The starting design is an antibody Fv set against a type 1 glutamine amidotransferase domain-containing protein from Bacteroidota. The binding effects described here come from predictions on computed structures, and none has been measured.

Target sequence: MWDFPENEALAAIGRKIYENGGVVSAVCHGPSALVNVTLSNGNYLVDGKKVNAFTNEEEVAVKLDKVVPFLLEEKLKERGALFEKSGLWQPHVTVDQRLVTGQNPQSAKGVGEAVLAELEKQ

Starting design: VH: QVQLVESGPGLVQPSQSLSITCTVSGFSLTKSVIHWVRQSPGKGLEWLGVIVYSGLNDYNAAFISRLSITKDNSKSQVFFKMNSLQPNDTAVYYCDRDVIGESEYEYWGQGTLVTVSA VL: DVLMTQSPLSLPVSLGDQASISCRSSQTSLTLFGLSVFEWYLQKPGQSPKLLIYKASELAYGVPDRFSGSGSGTDFTLKISRVEAEDLGVYYCFQANIETLTFGGGTKLEIK

Co-folded model of the target and the binder:
């Protein structure tokens, strides 16, 4: 899982989907795959976009801050993301510019519904 | 020095509520995560819940309907409240501090015994 | 629910012996994203538990290097190369992940 940020093939797929007008989505720790995705203009995919992911406080509540290589909320903010969040384990889905992100496992259904809604706009 | 001290009632009647105060010193609650754990002869150590630095909390599913954890940063106190106690809730109750970025450290209070009369 | 099973429940030793304690998680590690934390705690008589090992194999602050932890997945082992009197007490394993935080039942290390 934590090799996601450094997986060049995964990042290339994400960029290709996004730049071809597709929907890019992730939930919980999945947004770690997005932190190093760049677009053809050289910017990070997440730069200037509203995103959501497993929060710093969710990491520490279950002691996962001890094993993760970085705090995902902080890394996304470092990439220029406009991070949104709710409380611990509360469903939260963020949709911005065909990027659909969810906070925690409780958000997975909402992410799926939002992705469907975004695809119906195409 | 880092210290956590639990203060509770000692004896509780069945069906009543338990209130325990964890008073901390040597660190700031605004930068700390406090876990609550109890230890009983029948069930050993059980994780009960957590309050994170913002004041948000999470609870063990078995206790969520009757447990409330809050804090007052200015008083350096964390408050544990559990409703509807029964004799099998007799245990030593601990507060436990965890520190982000300092994984090699964890600080426990001395614990407070709570007995629920039969 | 996750069950953490320790073996043995009681481990009588002579000072200077090696000691080995096992812990098995009933969780088959199908947690979302596969992240978990595994720790060992020591509770000496009359004291609260204290962190001994974190991340399965890393020594907590001030813990002597005669302690070592190993394992991954569902099976973990704590070893003491030469038991000293200060090592006596009850050892607990602990697992945390996005789903649960659970202690083992304990292993009492005691003098024969």
């Amino acid at each position: 899982m934590w090799d996601f940020p450094e997986n060049e093939a995964l990042a290339a797929i994400g960029r290709k989907i996004y730049e071809n007008g597709g929907v890019v989505s992730a939930v919980c720790h999945g947004p770690s795959a997005l932190v190093n995705v760049t677009l053809s203009n050289g910017n990070y995919l997440v730069d200037g976009k509203k995103v959501n992911a497993f929060t710093n406080e969710e990491e520490v509540a279950v002691k996962l801050d001890k094993v993760v290589p970085f705090l995902l909320e902080e890394k996304l903010k470092e990439r220029g993301a406009l991070f949104e969040k709710s409380g611990l384990w509360q469903p939260h889905v963020t949709v911005d510019q065909r990027l659909v992100t969810g906070q925690n496992p409780q958000s997975a259904k909402g992410v799926g519904e939002a992705v469907l809604a975004e695809l119906e706009k195409q | 020095q880092v210290q956590l001290v639990e203060s509770g009632p000692g004896l509780v009647q069945p069906s009543q509520s338990l209130s325990i105060t964890c008073t901390v010193s040597g660190f700031s609650l605004t930068k700390s995560v406090i876990h609550w754990v109890r230890q009983s002869p029948g069930k050993g150590l059980e994780w009960l819940g957590v309050i994170v630095y913002s004041g948000l909390n999470d609870y063990n599913a078995a206790f969520i309907s009757r447990l409330s954890i809050t804090k007052d940063n200015s008083k350096s106190q964390v408050f544990f409240k559990m409703n509807s106690l029964q004799p099998n809730d007799t245990a030593v109750y601990y507060c436990d501090r965890d520190v982000i970025g300092e994984s090699e450290y964890e600080y426990w209070g001395q614990g407070t015994l709570v007995t629920v009369s039969a | 629910d996750v069950l953490m099973t320790q073996s043995p429940l009681s481990l009588p030793v002579s000072l200077g012996d090696q000691a080995s304690i096992s812990c098995r998680s009933s969780q088959t590690s199908l947690t979302l994203f596969g992240l978990s934390v595994f720790e060992w705690y020591l509770q000496k008589p009359g004291q609260s538990p204290k962190l001994l090992i974190y991340k399965a194999s890393e020594l907590a602050y001030g813990v002597p290097d005669r302690f070592s932890g190993s394992g991954s997945g569902t099976d973990f082992t704590l070893k003491i190369s030469r038991v000293e009197a200060e090592d006596l007490g009850v050892y607990y394993c602990f697992q945390a992940n996005i789903e649960t935080l659970t202690f083992g039942g304990g292993t009492k290390l005691e003098i024969k």

Numbering runs sequentially along each chain. Binder residues are marked heavy or light, and all others belong to the target.

The Fv sits over a largely helical stretch from target E57 to V67. CDR-H2 covers E57, V60 and A61 and extends to the loop carrying L88 and W89. CDR-L1 reaches the target's N-terminus and the region around H29, while CDR-L3 meets F54 and V62. Between the chains lies target K63, flanked by heavy H35, light V37 and light F94 and paired with heavy D98, heavy E106 and light E39. Each step is compared with the reference, the best design up to that point.

Light F33->E, in CDR-L1, is predicted to boost binding. The phenylalanine lay against target M1, C28, H29 and G30, whereas the glutamate concentrates on H29 and hydrogen-bonds to it. A polar partner may suit this histidine better than a broad aromatic face. CDR-H3 also shifts: heavy V99 gains a backbone hydrogen bond to K66, while heavy E106 gives up its salt bridge with K63. The gain therefore need not be wholly local. This variant becomes the reference.

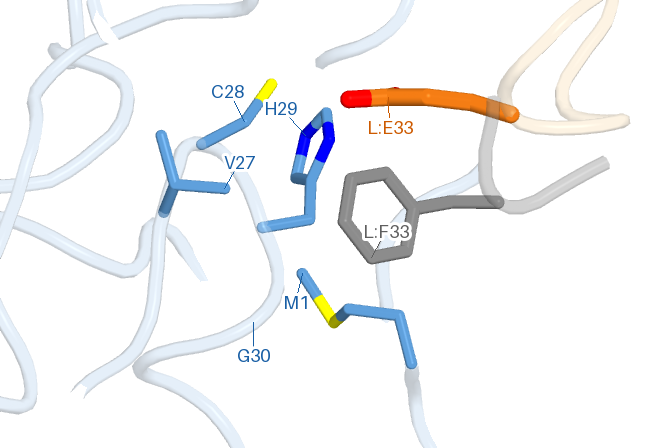
Light F33->E near target M1, C28, H29 and G30, with the old side chain gray, the new one orange and target residues blue. Only one of the repeated predictions is pictured each time, with dashes for its possible hydrogen bonds; the discussion ignores those that don't recur across predictions.

With light F94->E in CDR-L3, the design scores below the reference. A ring that rested against target K63 gives way to a salt bridge with it. Heavy E106 regains its own bridge to K63, but heavy D98 loses one, and heavy V99 loses its hydrogen bond to K66. The lysine already has acidic partners, so another probably competes with them while removing useful nonpolar cover.

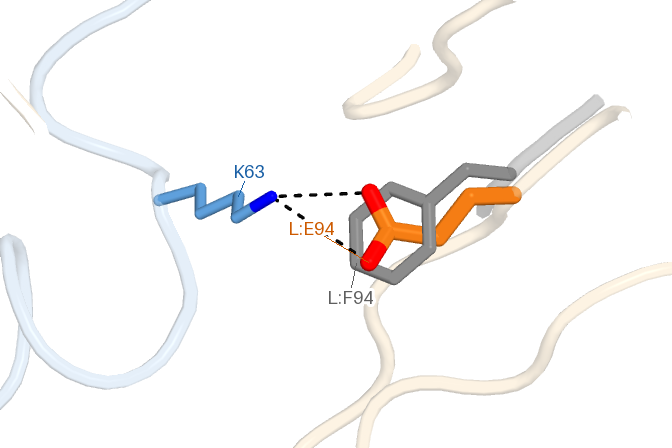
Light F94->E beside target K63.

Heavy Y53->R, in CDR-H2, is predicted to diminish binding sharply. The tyrosine lay across target E57 and V60. Arginine might seem a natural partner for E57, yet it only grazes that residue, and heavy V52 also slips off V60. The likely cost is the loss of a broad ring surface with no ion pair to repay it.

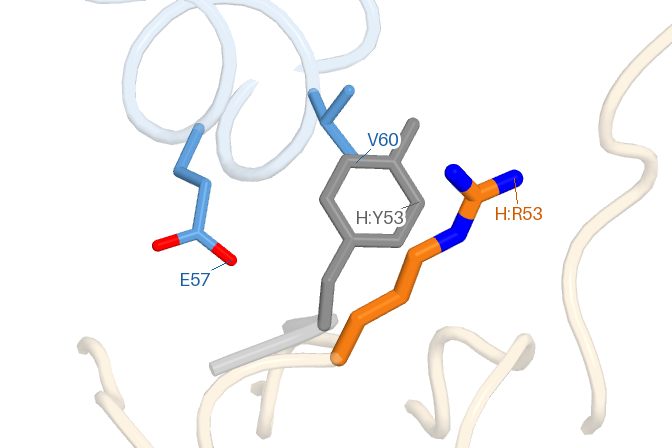
Heavy Y53->R with target E57 and V60.

Heavy D58->S, further along CDR-H2, scores above the reference. Both residues lie against target W89 and hydrogen-bond to it, and the only other difference is that heavy V52 leaves V60, so the contacts do not explain the gain. Serine may provide the same bond without the cost of partly burying a charge beside the indole. The substitution is carried forward.

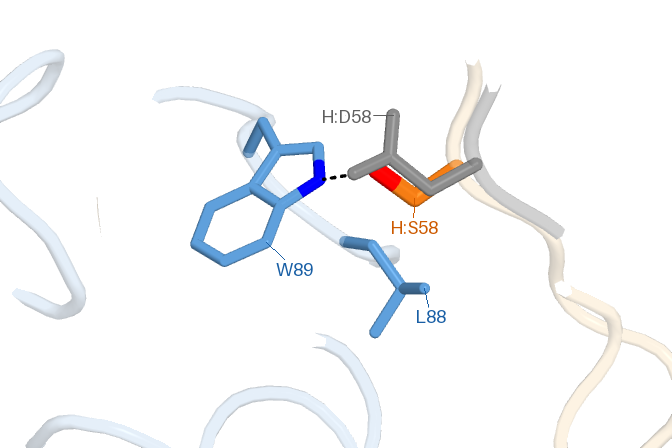
Heavy D58->S next to target L88 and W89.

Reversing a CDR-H3 charge with heavy E102->K leaves predicted binding about the same. The glutamate had no stable contact with the target, and the lysine merely brushes K66, while light K55 picks up V67. Charge appears to matter little at this peripheral position, and the reference stands.

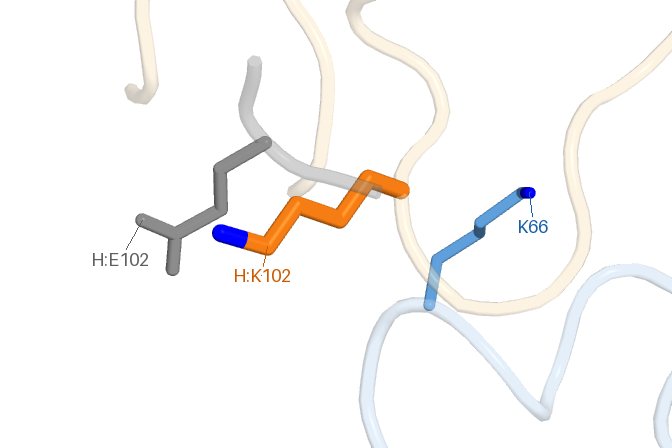
Heavy E102->K near target K66, with the old binder superposed on the new pose.

The combination of heavy V52->F, heavy S58->H and heavy D98->E scores far below the reference. The original residues held target E57 and A61, W89, and the K63 and K66 pair, respectively. The variant cannot be placed reliably, so its contacts are unknown. Enlarging all three side chains may overcrowd a close fit, but no single substitution can be blamed.

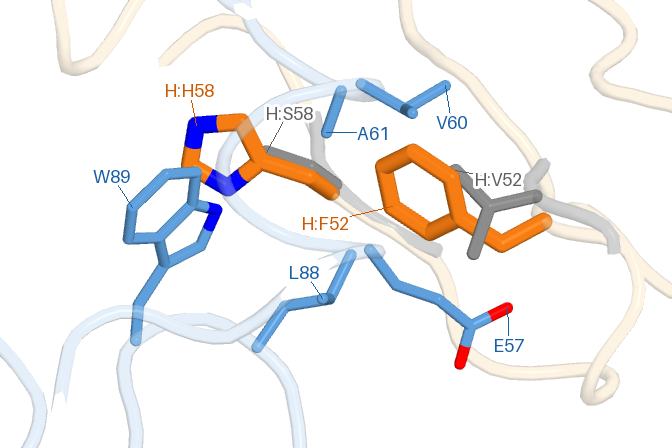
Heavy V52->F and heavy S58->H near target E57, V60, A61, L88 and W89, with the variant superposed on the earlier design's pose.

Light L35->I, in CDR-L1, scores level with the reference. Leucine touched target L64, and isoleucine reaches W2 and V67 as well, with light K55 again meeting V67. This nonpolar patch seems to accept either shape, and the longer list of neighbours brings no predicted advantage. Leucine stays.

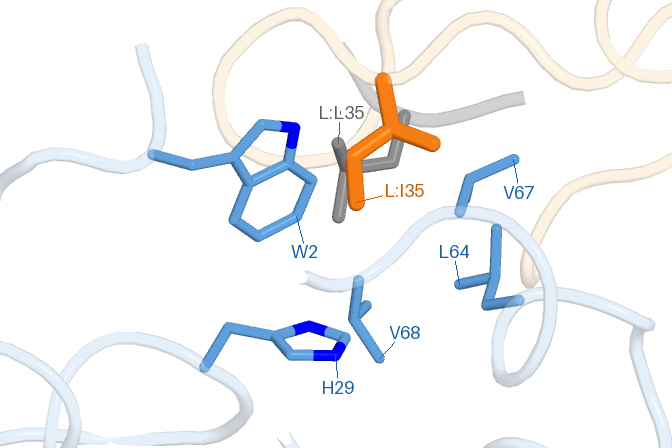
Light L35->I among target W2, H29, L64, V67 and V68.

Together, heavy V33->T, heavy N57->A and light T31->Q are predicted to boost binding. In CDR-H1, threonine keeps the valine's contact with target V60. Heavy A57 skims L88 as the asparagine did, and light position 31 has no lasting contact in either form.

The surroundings change more. Heavy V52 returns to V60 and light L35 meets H29. Heavy S54 trades its backbone hydrogen bond to E57 for packing, heavy L56 leaves G87, and light E33 loses its hydrogen bond to H29. A subtle reseating of the loops may be responsible for the gain, though the credit cannot be divided. All three substitutions enter the reference.

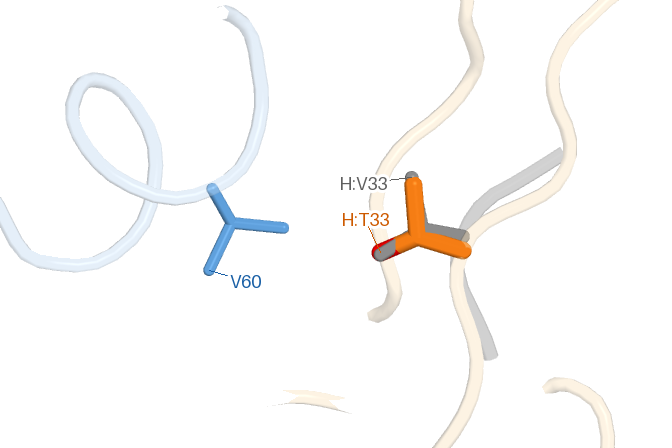
Heavy V33->T against target V60.

Heavy S58->L is predicted to diminish binding. Leucine still lies against target W89 but cannot make the serine's hydrogen bond. Since aspartate made that bond too and scored below serine, the position appears to favor a small, uncharged polar group, even next to a large aromatic residue.

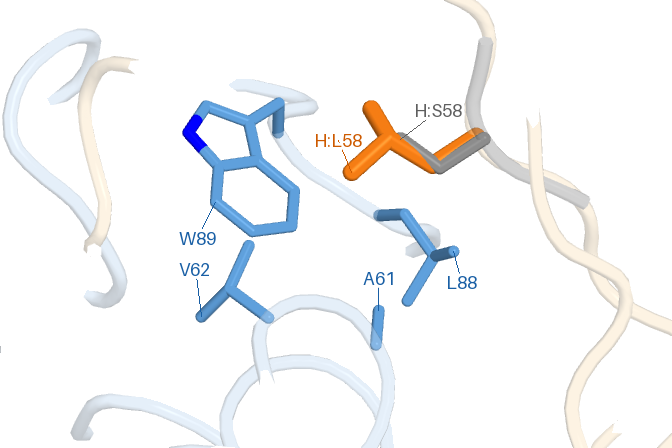
Heavy S58->L with target A61, V62, L88 and W89.

Introducing heavy A57->W, heavy D98->Y and heavy E106->W puts the score far below the reference. Heavy W57 still only skims target L88. Heavy Y98 spreads over V60, K63, D65 and K66 and hydrogen-bonds to D65, but the aspartate's salt bridges to both lysines are gone. Heavy W106 settles on K63, where the glutamate had no steady contact.

Light Y41 gains a hydrogen bond to K63, while heavy H35, heavy V50 and light V37 lose their contacts with K63, A61 and V67, respectively. The added bulk plausibly fails to replace the charge pairing and disturbs the existing fit, although the substitutions are not tested separately.

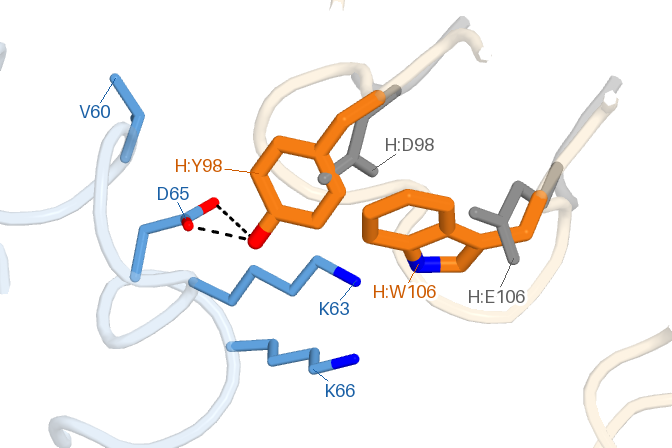
Heavy D98->Y and heavy E106->W around target V60, K63, D65 and K66.

Predicted binding is greatly diminished by heavy Y53->V, light I98->Q and light L101->I in combination. In the reference these positions cover target E57 and V60, F54, and V62, respectively. No dependable pose emerges for the variant. Removing a ring on one side while altering the nonpolar CDR-L3 contacts on the other could weaken both, but the individual effects are unknown.

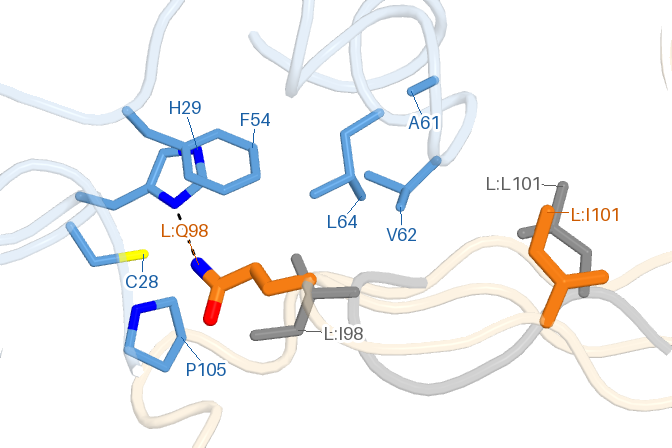
Light I98->Q and light L101->I near target H29, F54, V62 and P105.

Heavy Y53->H scores below the reference. Histidine stays against target E57 and adds a hydrogen bond to it, and heavy S54 recovers its backbone bond to the same residue. However, the smaller ring does not reach V60, and heavy V52 loses that contact too. As with arginine, the result suggests that covering V60 is worth more than offering E57 a polar partner.

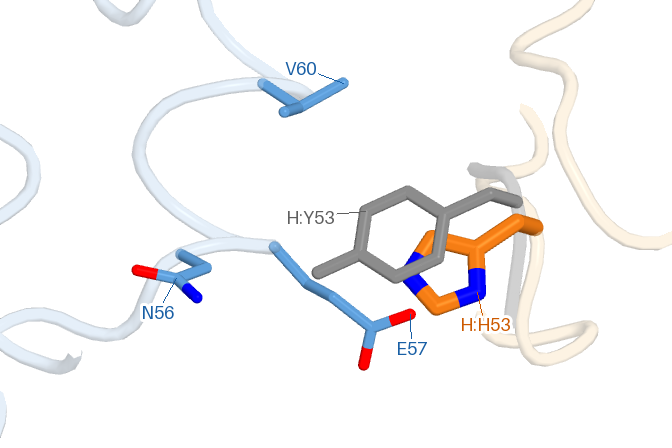
Heavy Y53->H beside target N56, E57 and V60.

Trimming CDR-H3 with heavy V99->A makes no appreciable difference to predicted binding. Valine only brushed target K66, and alanine is similarly marginal at D65 and K66, while heavy D98 adds packing against K63. The side chain apparently contributes little, and the reference keeps its valine.

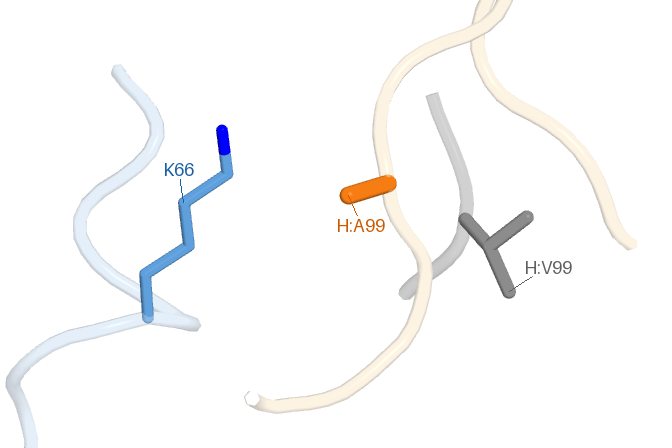
Heavy V99->A near target K66.

In CDR-H2, heavy L56->F is predicted to diminish binding. Leucine rested on target L88, and phenylalanine touches both G87 and L88, but heavy V52 comes away from V60. The larger ring may gain its hold on the target's loop at the expense of the neighbouring helix.

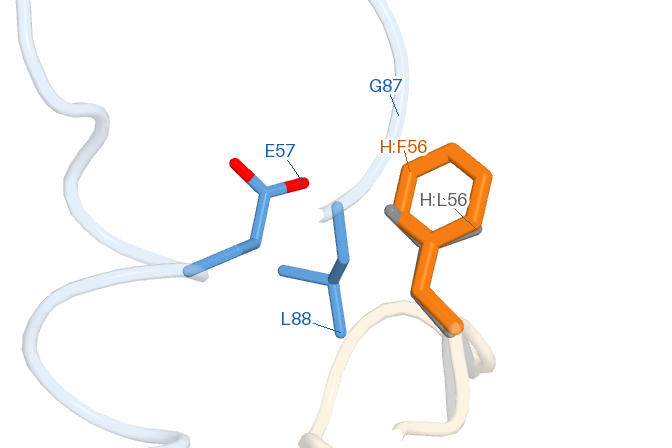
Heavy L56->F with target E57, G87 and L88.

A design carrying heavy L56->W, heavy G101->Y and light N97->T scores far below the reference. The tryptophan abandons target L88 for N56 and E57, while heavy S54 loses its hydrogen bond to E57 and heavy V52 loses V60. Heavy position 101 makes no stable contact before or after, and light T97 drops the asparagine's faint touch on V62. Disruption of CDR-H2 would fit the phenylalanine result, though the other substitutions, including the loss of a flexible glycine, may share the cost.

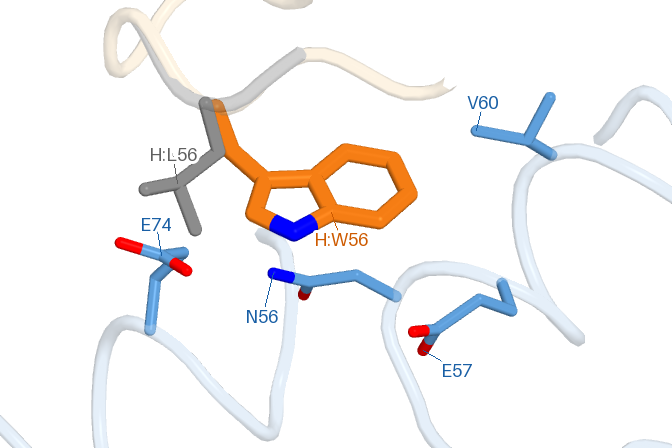
Heavy L56->W near target N56, E57 and V60, with the old binder superposed on the new pose.

The best design overall carries heavy V33->T, N57->A and D58->S with light T31->Q and F33->E. It scores far above the start, and its interface is predicted with confidence.

Final design: VH: QVQLVESGPGLVQPSQSLSITCTVSGFSLTKSTIHWVRQSPGKGLEWLGVIVYSGLASYNAAFISRLSITKDNSKSQVFFKMNSLQPNDTAVYYCDRDVIGESEYEYWGQGTLVTVSA VL: DVLMTQSPLSLPVSLGDQASISCRSSQTSLQLEGLSVFEWYLQKPGQSPKLLIYKASELAYGVPDRFSGSGSGTDFTLKISRVEAEDLGVYYCFQANIETLTFGGGTKLEIK

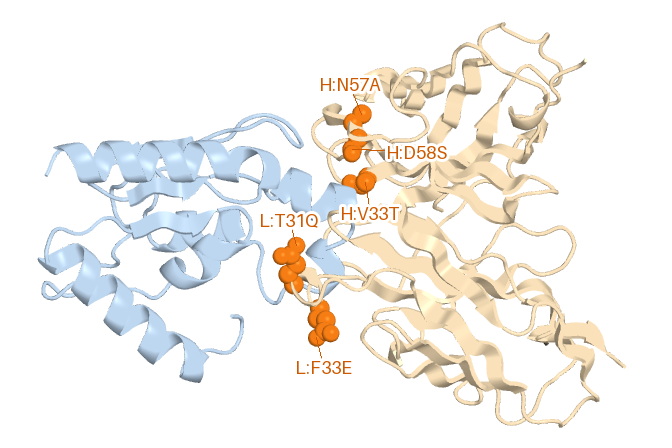
The final complex, with the target pale blue, the binder pale orange and side chains that differ from the start as orange spheres.

Against this target, the predictions favor a close-fitting CDR-H2 over E57, V60 and A61. That means tyrosine at heavy 53, beside the compact heavy V50 and V52 and the hydrogen-bonding heavy S54, with heavy T33 also on V60. Toward L88 and W89, they favor leucine over an aromatic residue at heavy 56, and a small, neutral hydrogen-bonding residue at heavy 58.

Target K63 is best served in these models by a mix of charge and cover. Heavy D98 and light E39 supply the salt bridges, with heavy D98 also reaching K66, while heavy H35 and light V37, F94 and A96 enclose the side chain. Aliphatic residues at light 35, 37, 98 and 101 cover H29, L64, V67, F54 and V62. Glutamate is preferred to phenylalanine at light 33, although its bond to H29 does not persist in the best design.

The predictions argue against crowding K63 with another acid in place of its aromatic neighbour, giving up V60 coverage for a polar contact, and enlarging several interface residues at once. Added contacts count for little when they displace the ones that seat the binder.